The target is a polymerase nucleotidyl transferase domain-containing protein from Bacteria, a family whose members transfer nucleotides onto other molecules. The sequence used here may be one domain of it.

Target sequence: MTDRLTIDREALAAFCRSNGIRKLSLFGSALRDDFGPESDVDVLVEFEEGVRPSLLTLAGLEARLRPFFGGRRVDLGRPEDLHPALADRIMRSAERQYERA

The site combines strands (F27, D42 to L44, V74 to G77), helix residues (S29, L58, E62, D81, R89, I90) and loops (including D3, R32 to D40, R73, H83 and L86). It is rich in acidic side chains, with a greasy patch around F27, L44, L76 and L82 and a few arginines between them.

The binder is an antibody Fv, with a heavy and a light chain, each numbered sequentially from its first residue.

Starting template: VH: DVQLQESGPSLVKPSQTLSLTCSVTGDSIAIDSWSWIRKFPGNRLEYMGYVTVFGRTHYNPSLKSRISITRDTSKNQYYLDLNSVTTEDTATYYCANRRRYYWGQGTLVTVSA VL: DIVLTQSPATLSVTPGNSVSLSCRASQSVGSSLHWYQQKSHESPRLLIKYASRRASGIPSRFRGRGRGTRFRLSINSVETEDFGMYFCQQVSERISTFGGGTKLEIK

Computed backbone of the complex, before any changes:
Amino acid sequence: MTDRLTIDREALAAFCRSNGIRKLSLFGSALRDDFGPESDVDVLVEFEEGVRPSLLTLAGLEARLRPFFGGRRVDLGRPEDLHPALADRIMRSAERQYERA
Amino acid sequence: DVQLQESGPSLVKPSQTLSLTCSVTGDSIAIDSWSWIRKFPGNRLEYMGYVTVFGRTHYNPSLKSRISITRDTSKNQYYLDLNSVTTEDTATYYCANRRRYYWGQGTLVTVSA
Amino acid sequence: DIVLTQSPATLSVTPGNSVSLSCRASQSVGSSLHWYQQKSHESPRLLIKYASRRASGIPSRFRGRGRGTRFRLSINSVETEDFGMYFCQQVSERISTFGGGTKLEIK
Repeated sequence: MTDRLTIDREALAAFCRSNGIRKLSLFGSALRDDFGPESDVDVLVEFEEGVRPSLLTLAGLEARLRPFFGGRRVDLGRPEDLHPALADRIMRSAERQYERA
Repeated sequence: DVQLQESGPSLVKPSQTLSLTCSVTGDSIAIDSWSWIRKFPGNRLEYMGYVTVFGRTHYNPSLKSRISITRDTSKNQYYLDLNSVTTEDTATYYCANRRRYYWGQGTLVTVSA
Repeated sequence: DIVLTQSPATLSVTPGNSVSLSCRASQSVGSSLHWYQQKSHESPRLLIKYASRRASGIPSRFRGRGRGTRFRLSINSVETEDFGMYFCQQVSERISTFGGGTKLEIK
């Protein structure tokens, strides 16, 4: 069976707040039955208004997110990084892990 | 059910660019990650690289600067360009789904003068 | 690069007997190792994912074991359709590597 993620929600929320992240979601392989014990995780982030991170900042966040996902590699991106024709499908299927109140 | 089909020239001259297409049916390439893998004569397999759902690429360091993987999600295709080929690039080239491990049938490309 | 060493290079077996194939990694890959079967003129077929999980449609006579650097694929009561090449693949790194293969042939 595919291993399921166990996520420390309070620690993730604190990480998101300190990095200007408004919403963080999982999608893709992390939501499928074939998700393996060491599969990479596809992560979608929406930043707070006015936050425009560089590619270097995104790569840093990618690395710093690994502890929340059992040390797995993270493929991190924003909604605007998705192909426009399929962004709605991906956004509808995504599973929220954090959202600012 | 996802099906992958490689297409492109079977013969390429040295120093030219090898260009291949993977056509995918049964699901959208925009929601997953897709690879190119090749098998040399003598059965050695080499993972060449992949493209993520965000369109970012990761390449085998042995091919860095020569390899380019791109995609066209409107055609549901992704592509391999390998520059400056030599006879050592003769191989059967496979496209594959990175996360679900489906492979295409493969296409033999010979690099010869 | 993580080097995967498969042994033996060739394994001759009479149908009905059982075999065990080895894959050794130069450094730990955890459970991030897959096994494939490839017959002549066919694409690789996934047998085992993540060391021990049979892929969909794979007969129970195929079993994977291992973790870290040492992995084995067992085939109980080999059938004539099982002859061919077997490869291991590590997926611990973004760019994976493959073993050199084991040829399973009729004795």

Structures and binding outcomes alike come from computed interface scores, not from experiments.

In the starting model, heavy F54 fills the greasy patch, while heavy R98, R99 and R100 and light R94 pair with target acids. Light S31, S32 and Y50 cover the loop from G36 to S39. Each variant below is compared with the template current at that point.

## Heavy S28A

Hypothetically, would S28A, in CDR-H1 of the heavy chain, make this binder worse at binding the target or better?

Neither better nor worse, by prediction, so the template keeps S28. The serine only grazes target L86, and the alanine only grazes target R89. Losing one small polar group probably matters little where the side chain has no firm partner.

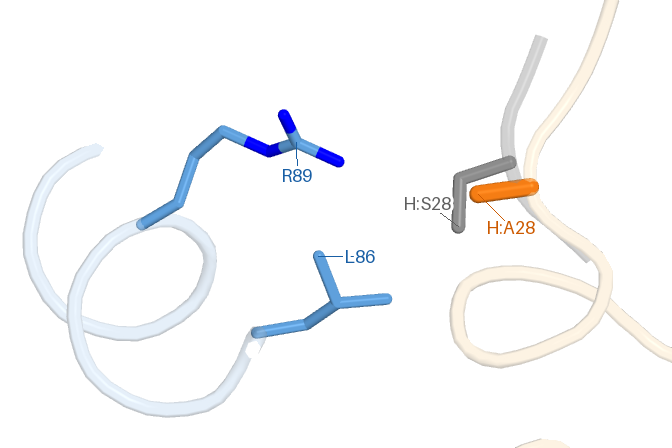
Heavy S28A near target L86 and R89, with the old side chain gray, the new one orange and the target's residues blue. Here and below, any dashes link polar atoms that lie close in one sampled model; some don't hold up in repeat predictions, and the text doesn't count them.

## Light R53K

Does R53K, in CDR-L2 of the light chain, disrupt the binder's association with the target?

No, association is predicted to be unaffected, and R53 stays in the template. The arginine forms a salt bridge with target D3 and rests against target P37. The lysine shows neither contact and sits near target R4, a like charge. The contacts alone would suggest a loss, so they don't explain the result; perhaps this edge of the interface carries little weight.

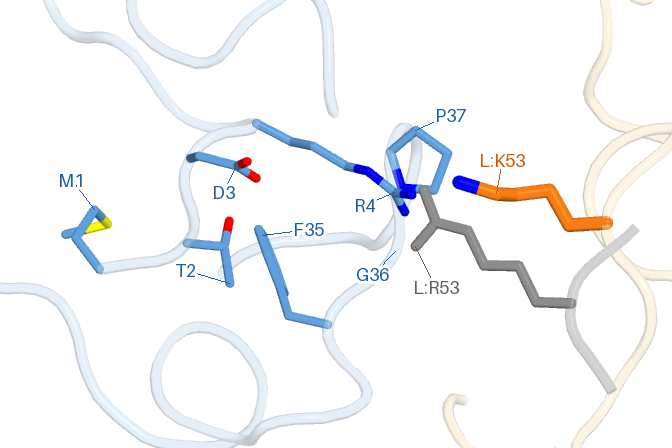
Light R53K beside target M1, T2, D3, R4, F35, G36 and P37.

## Heavy S28L

I'm planning to introduce S28L in CDR-H1 of the heavy chain. What happens to binding?

Binding is expected to stay put, and the template is unchanged. The serine merely grazes target L86, whereas the leucine packs against it, greasy on greasy. Heavy I31 also settles on L86, heavy A30 shifts from L86 to target H83, and heavy R98 gains a salt bridge with target D75. These apparent gains bring no predicted benefit, and the contacts don't show why.

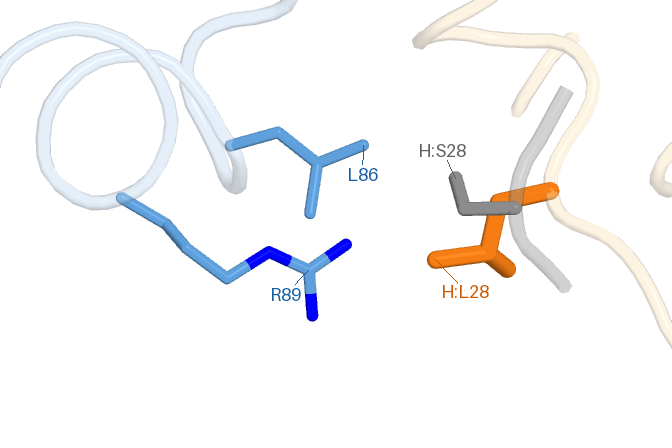
Heavy S28L near target L86 and R89.

## Light S92A

I would appreciate it if you could let me know whether the S92A substitution, in CDR-L3 of the light chain, tends to improve or spoil binding to the target.

It seems to do neither, according to the model, so S92 remains. Residue 92 hydrogen-bonds to target R73 through its own backbone, and the alanine keeps that bond. The serine's hydroxyl is therefore probably dispensable. Light R53 also comes close to target R4, a like-charge approach with no visible penalty.

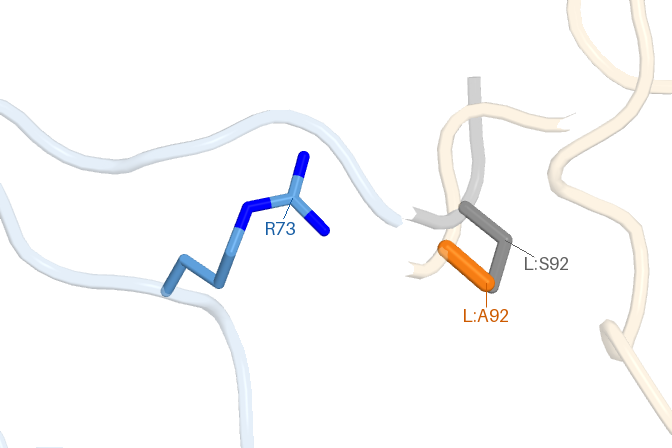
Light S92A beside target R73.

## Heavy T52N

Describe the change in predicted affinity resulting from T52N, in CDR-H2 of the heavy chain.

Predicted affinity rises, and N52 enters the template. The threonine barely reaches target D75, on a strand at the heart of the site; the asparagine packs against it. A longer, polar side chain plausibly suits an acidic neighbor better than threonine does. As the only substitution made here, T52N accounts for the gain.

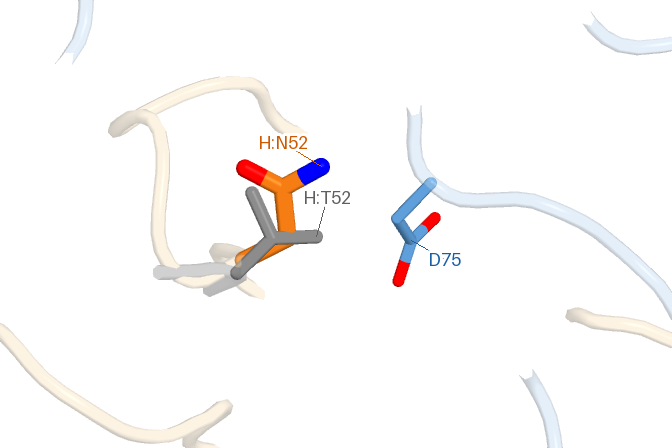
Heavy T52N beside target D75.

## Light E93Q

Will the target be bound less tightly after E93Q, in CDR-L3 of the light chain, is added to the template carrying heavy N52?

No, equally tightly, by prediction, and E93 stays. Glutamate and glutamine both do no more than brush target R73. Opposite charges might be expected to favor the glutamate, but the side chain makes no salt bridge here, so removing its charge probably costs little.

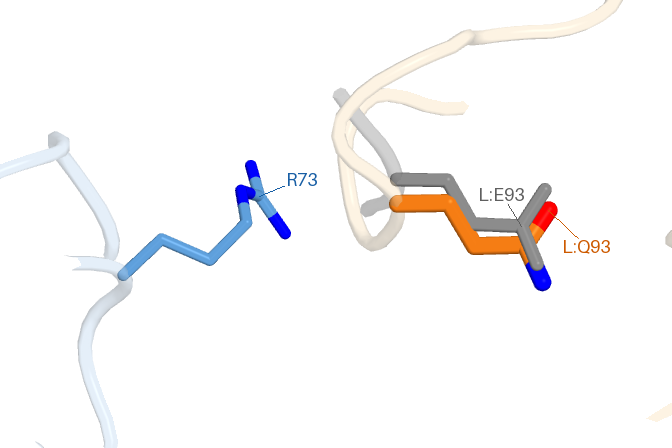
Light E93Q beside target R73.

## Light S32G

Hypothetically, would S32G, in CDR-L1 of the light chain, make this binder worse at binding the target or better?

Better, the model predicts, so G32 joins heavy N52 in the template. The serine hydrogen-bonds to target E38, in a loop; the glycine has no side chain to do so and only skims it. Light R53 also lets go of target P37. Elsewhere, heavy R99 gains a salt bridge with target D40, which may help offset these losses, though the contacts don't settle why the balance is favorable.

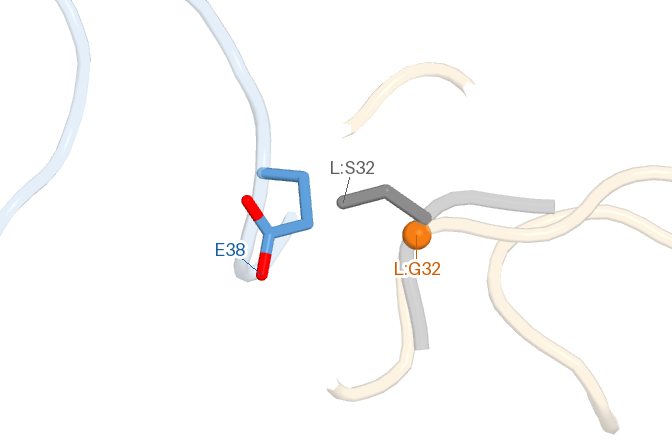
Light S32G beside target E38.

## Heavy V53L

Does V53L, in CDR-H2 of the heavy chain, disrupt the binder's association with the target?

Yes, association is predicted to be disrupted, and V53 is kept. The valine packs on target F27, a strand residue in the greasy patch. The leucine still does so and touches target D42 as well. More contact does not mean a better ranking here; one possible reason is that the spot has little room for a larger side chain.

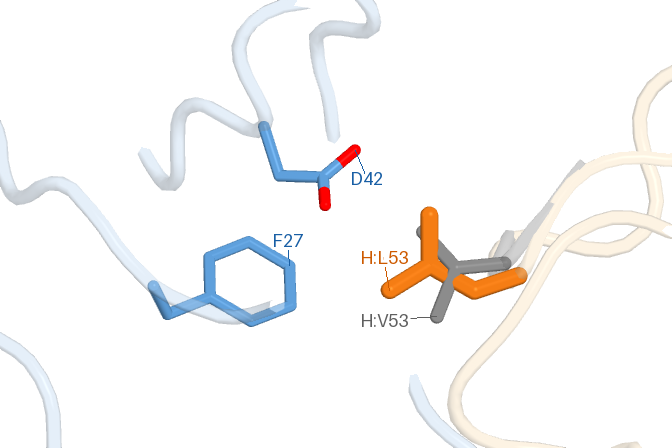
Heavy V53L beside target F27 and D42.

## Light E93G

I'm planning to introduce E93G in CDR-L3 of the light chain. What happens to binding?

Binding is expected to stay put, and E93 remains. The glutamate only brushes target R73, and so does the glycine, which has no side chain at all. Light R53 loses its salt bridge with target D3, again without a predicted cost. As with glutamine, the simplest inference is that the side chain at light 93 contributes little.

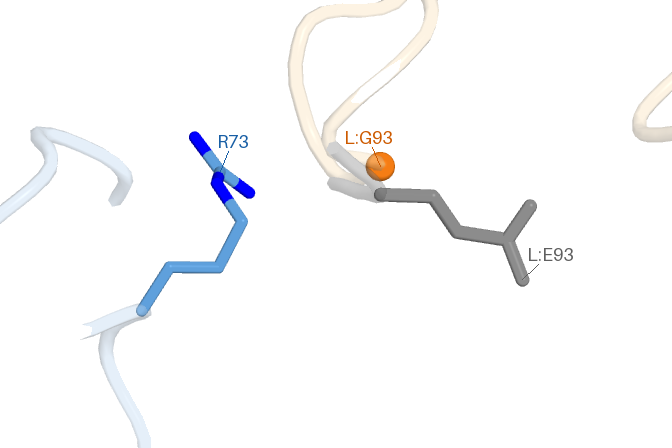
Light E93G beside target R73.

## Heavy R56K

I would appreciate it if you could let me know whether the R56K substitution, in CDR-H2 of the heavy chain, tends to improve or spoil binding to the target.

It seems to do neither, on the computed ranking, so the template holds R56. The arginine's side chain hydrogen-bonds to the backbone of target L76 and forms a salt bridge with target D81, on a helix. The lysine keeps the first contact and loses the second. Both side chains are positive, and the shared contact with L76 may be enough to hold the ranking level.

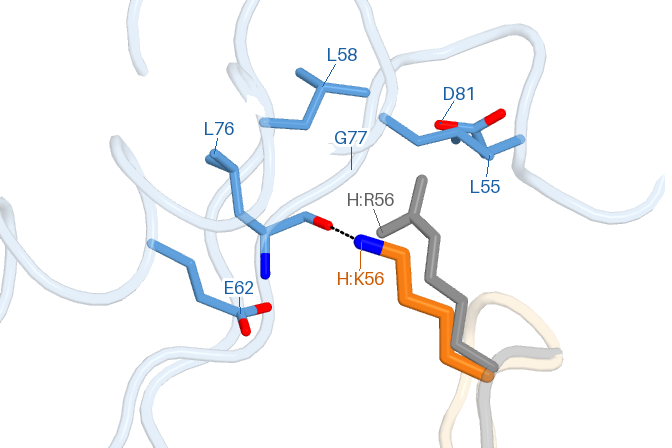
Heavy R56K among target L55, L58, E62, L76, G77 and D81.

## Light G30R

Describe the change in predicted affinity resulting from G30R, in CDR-L1 of the light chain.

Predicted affinity rises, and R30 joins heavy N52 and light G32 in the template. The glycine has no steady contact with the target. The arginine reaches target E38 and forms a salt bridge, pairing a positive charge with a negative one, which is the likely source of the gain. E38 is the same residue that light S32 bonded to before its replacement by glycine.

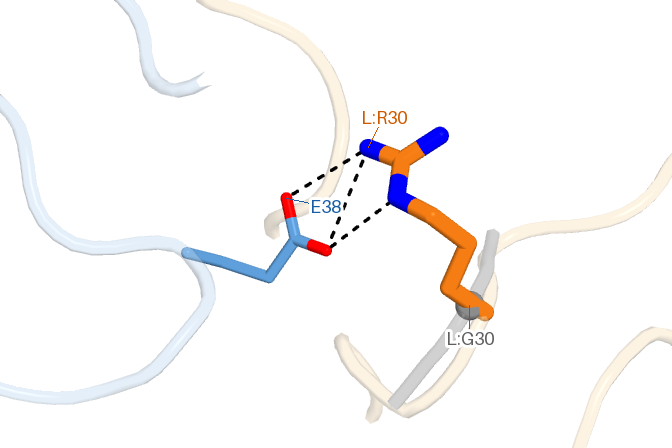
Light G30R beside target E38.

## Heavy I31G

Will the target be bound less tightly after I31G, in CDR-H1 of the heavy chain?

No, equally tightly, by prediction, and I31 stays. In the current template the isoleucine only lightly touches target L86, R89 and I90; the glycine keeps just a brush with L86. Heavy R100 also loses its packing on target R32 and its salt bridge with target D34. The contacts suggest a cost that the ranking doesn't show, and they offer no explanation.

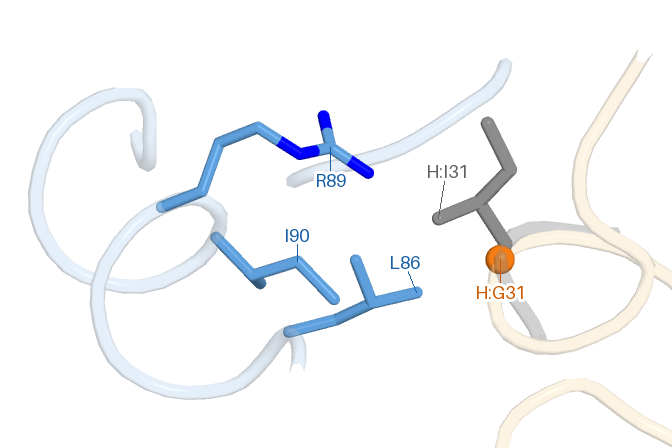
Heavy I31G near target L86, R89 and I90.

## Light V91I

Hypothetically, would V91I, in CDR-L3 of the light chain, make this binder worse at binding the target or better?

Neither better nor worse, the model suggests, so V91 is retained. The valine's backbone hydrogen-bonds to target R73. With isoleucine that bond is absent, and the residue packs on target E38 instead. One contact replaces another, which may be why the ranking barely moves.

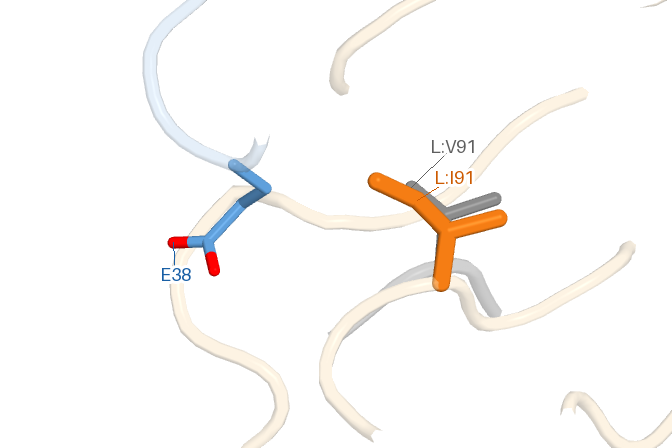
Light V91I beside target E38.

## Light R30F

Does R30F, in CDR-L1 of the light chain, disrupt the binder's association with the target?

Yes, association is predicted to be disrupted, and R30 stays in the template. The arginine holds target E38 by a salt bridge, while the phenylalanine barely meets it. An uncharged aromatic ring cannot replace that charge pairing, which probably explains the drop.

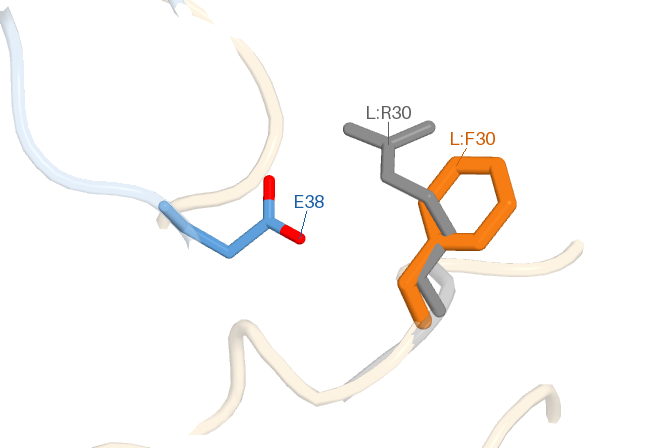
Light R30F beside target E38.

## Light E93Q, on the current template

I'm planning to introduce E93Q in CDR-L3 again, now alongside heavy N52, light G32 and light R30. What happens to binding?

Binding is expected to stay put, and E93 remains. Once more, both side chains only graze target R73. The same substitution gives the same answer with light G32 and R30 present, which fits a side chain of little consequence to the interface.

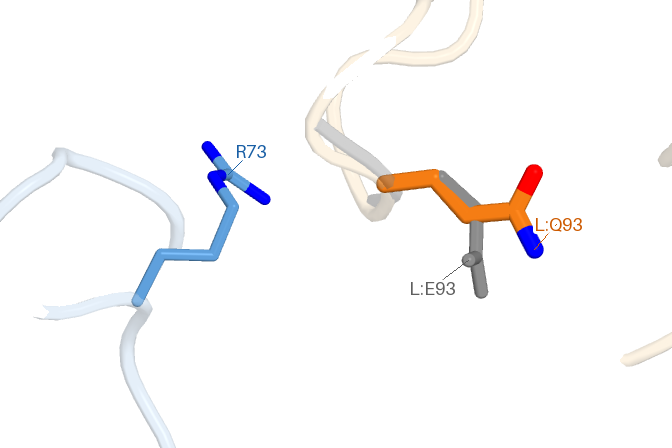
Light E93Q beside target R73, on the later template.

## Heavy V53Y

I would appreciate it if you could let me know whether the V53Y substitution, in CDR-H2 of the heavy chain, tends to improve or spoil binding to the target.

It tends to spoil it, and by a large margin in the predicted ranking, so V53 stays. The valine packs on target F27 and D42; the tyrosine touches both and adds target G28. Meanwhile heavy N52 loses its hydrogen bond to target D75, and heavy F54 no longer packs there. The bulky ring probably disturbs its neighbors, in keeping with the poorer ranking of leucine at this position.

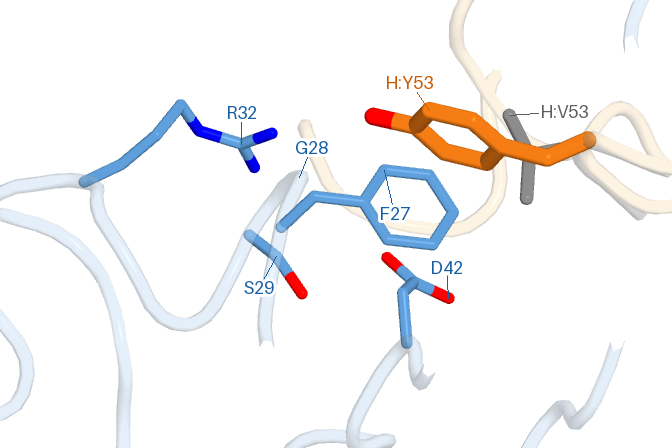
Heavy V53Y among target F27, G28, S29, R32 and D42.

## The resulting design

The overall best is the template carrying heavy T52N, light S32G and light G30R. It ranks far better than the starting design, and its interface is predicted with confidence.

Final design: VH: DVQLQESGPSLVKPSQTLSLTCSVTGDSIAIDSWSWIRKFPGNRLEYMGYVNVFGRTHYNPSLKSRISITRDTSKNQYYLDLNSVTTEDTATYYCANRRRYYWGQGTLVTVSA VL: DIVLTQSPATLSVTPGNSVSLSCRASQSVRSGLHWYQQKSHESPRLLIKYASRRASGIPSRFRGRGRGTRFRLSINSVETEDFGMYFCQQVSERISTFGGGTKLEIK

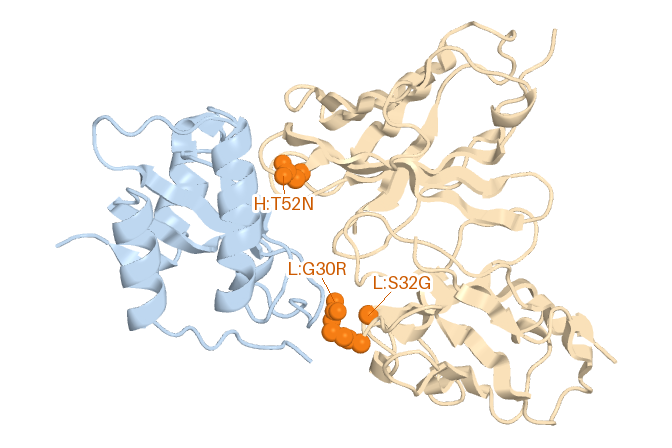
The whole final complex, with the target pale blue, the binder pale orange and the side chains that differ from the start shown as orange spheres.

## What this target wants from a binder

The predictions favor positive side chains facing the target's many acids. Light 30 is the clearest tested case: arginine, paired with target E38, outranks both glycine and phenylalanine. In the final model, heavy R98, R99 and R100 and light R94 also pair with acids, but none of them is varied here, so their importance is inferred from contacts alone. At heavy 56, lysine ranks level with arginine, so a positive charge seems sufficient, though no uncharged residue is tried.

In CDR-H2, the predictions favor a polar asparagine at heavy 52, against target D75, and a compact valine at heavy 53, against target F27. Leucine at 53 ranks worse and tyrosine far worse, so larger side chains are best avoided there. Heavy F54 fills the greasy patch between them and the helix at D81, and looks central, though it too goes untested.

Glycine is favored over serine at light 32, for reasons the contacts leave open. Heavy 28 and 31 and light 53, 91, 92 and 93 tolerate the substitutions tried, each made singly, so combinations of them remain an open question. The broader lesson is that a new contact is no guarantee of a better ranking: heavy S28L and V53L both gain contacts without any predicted improvement.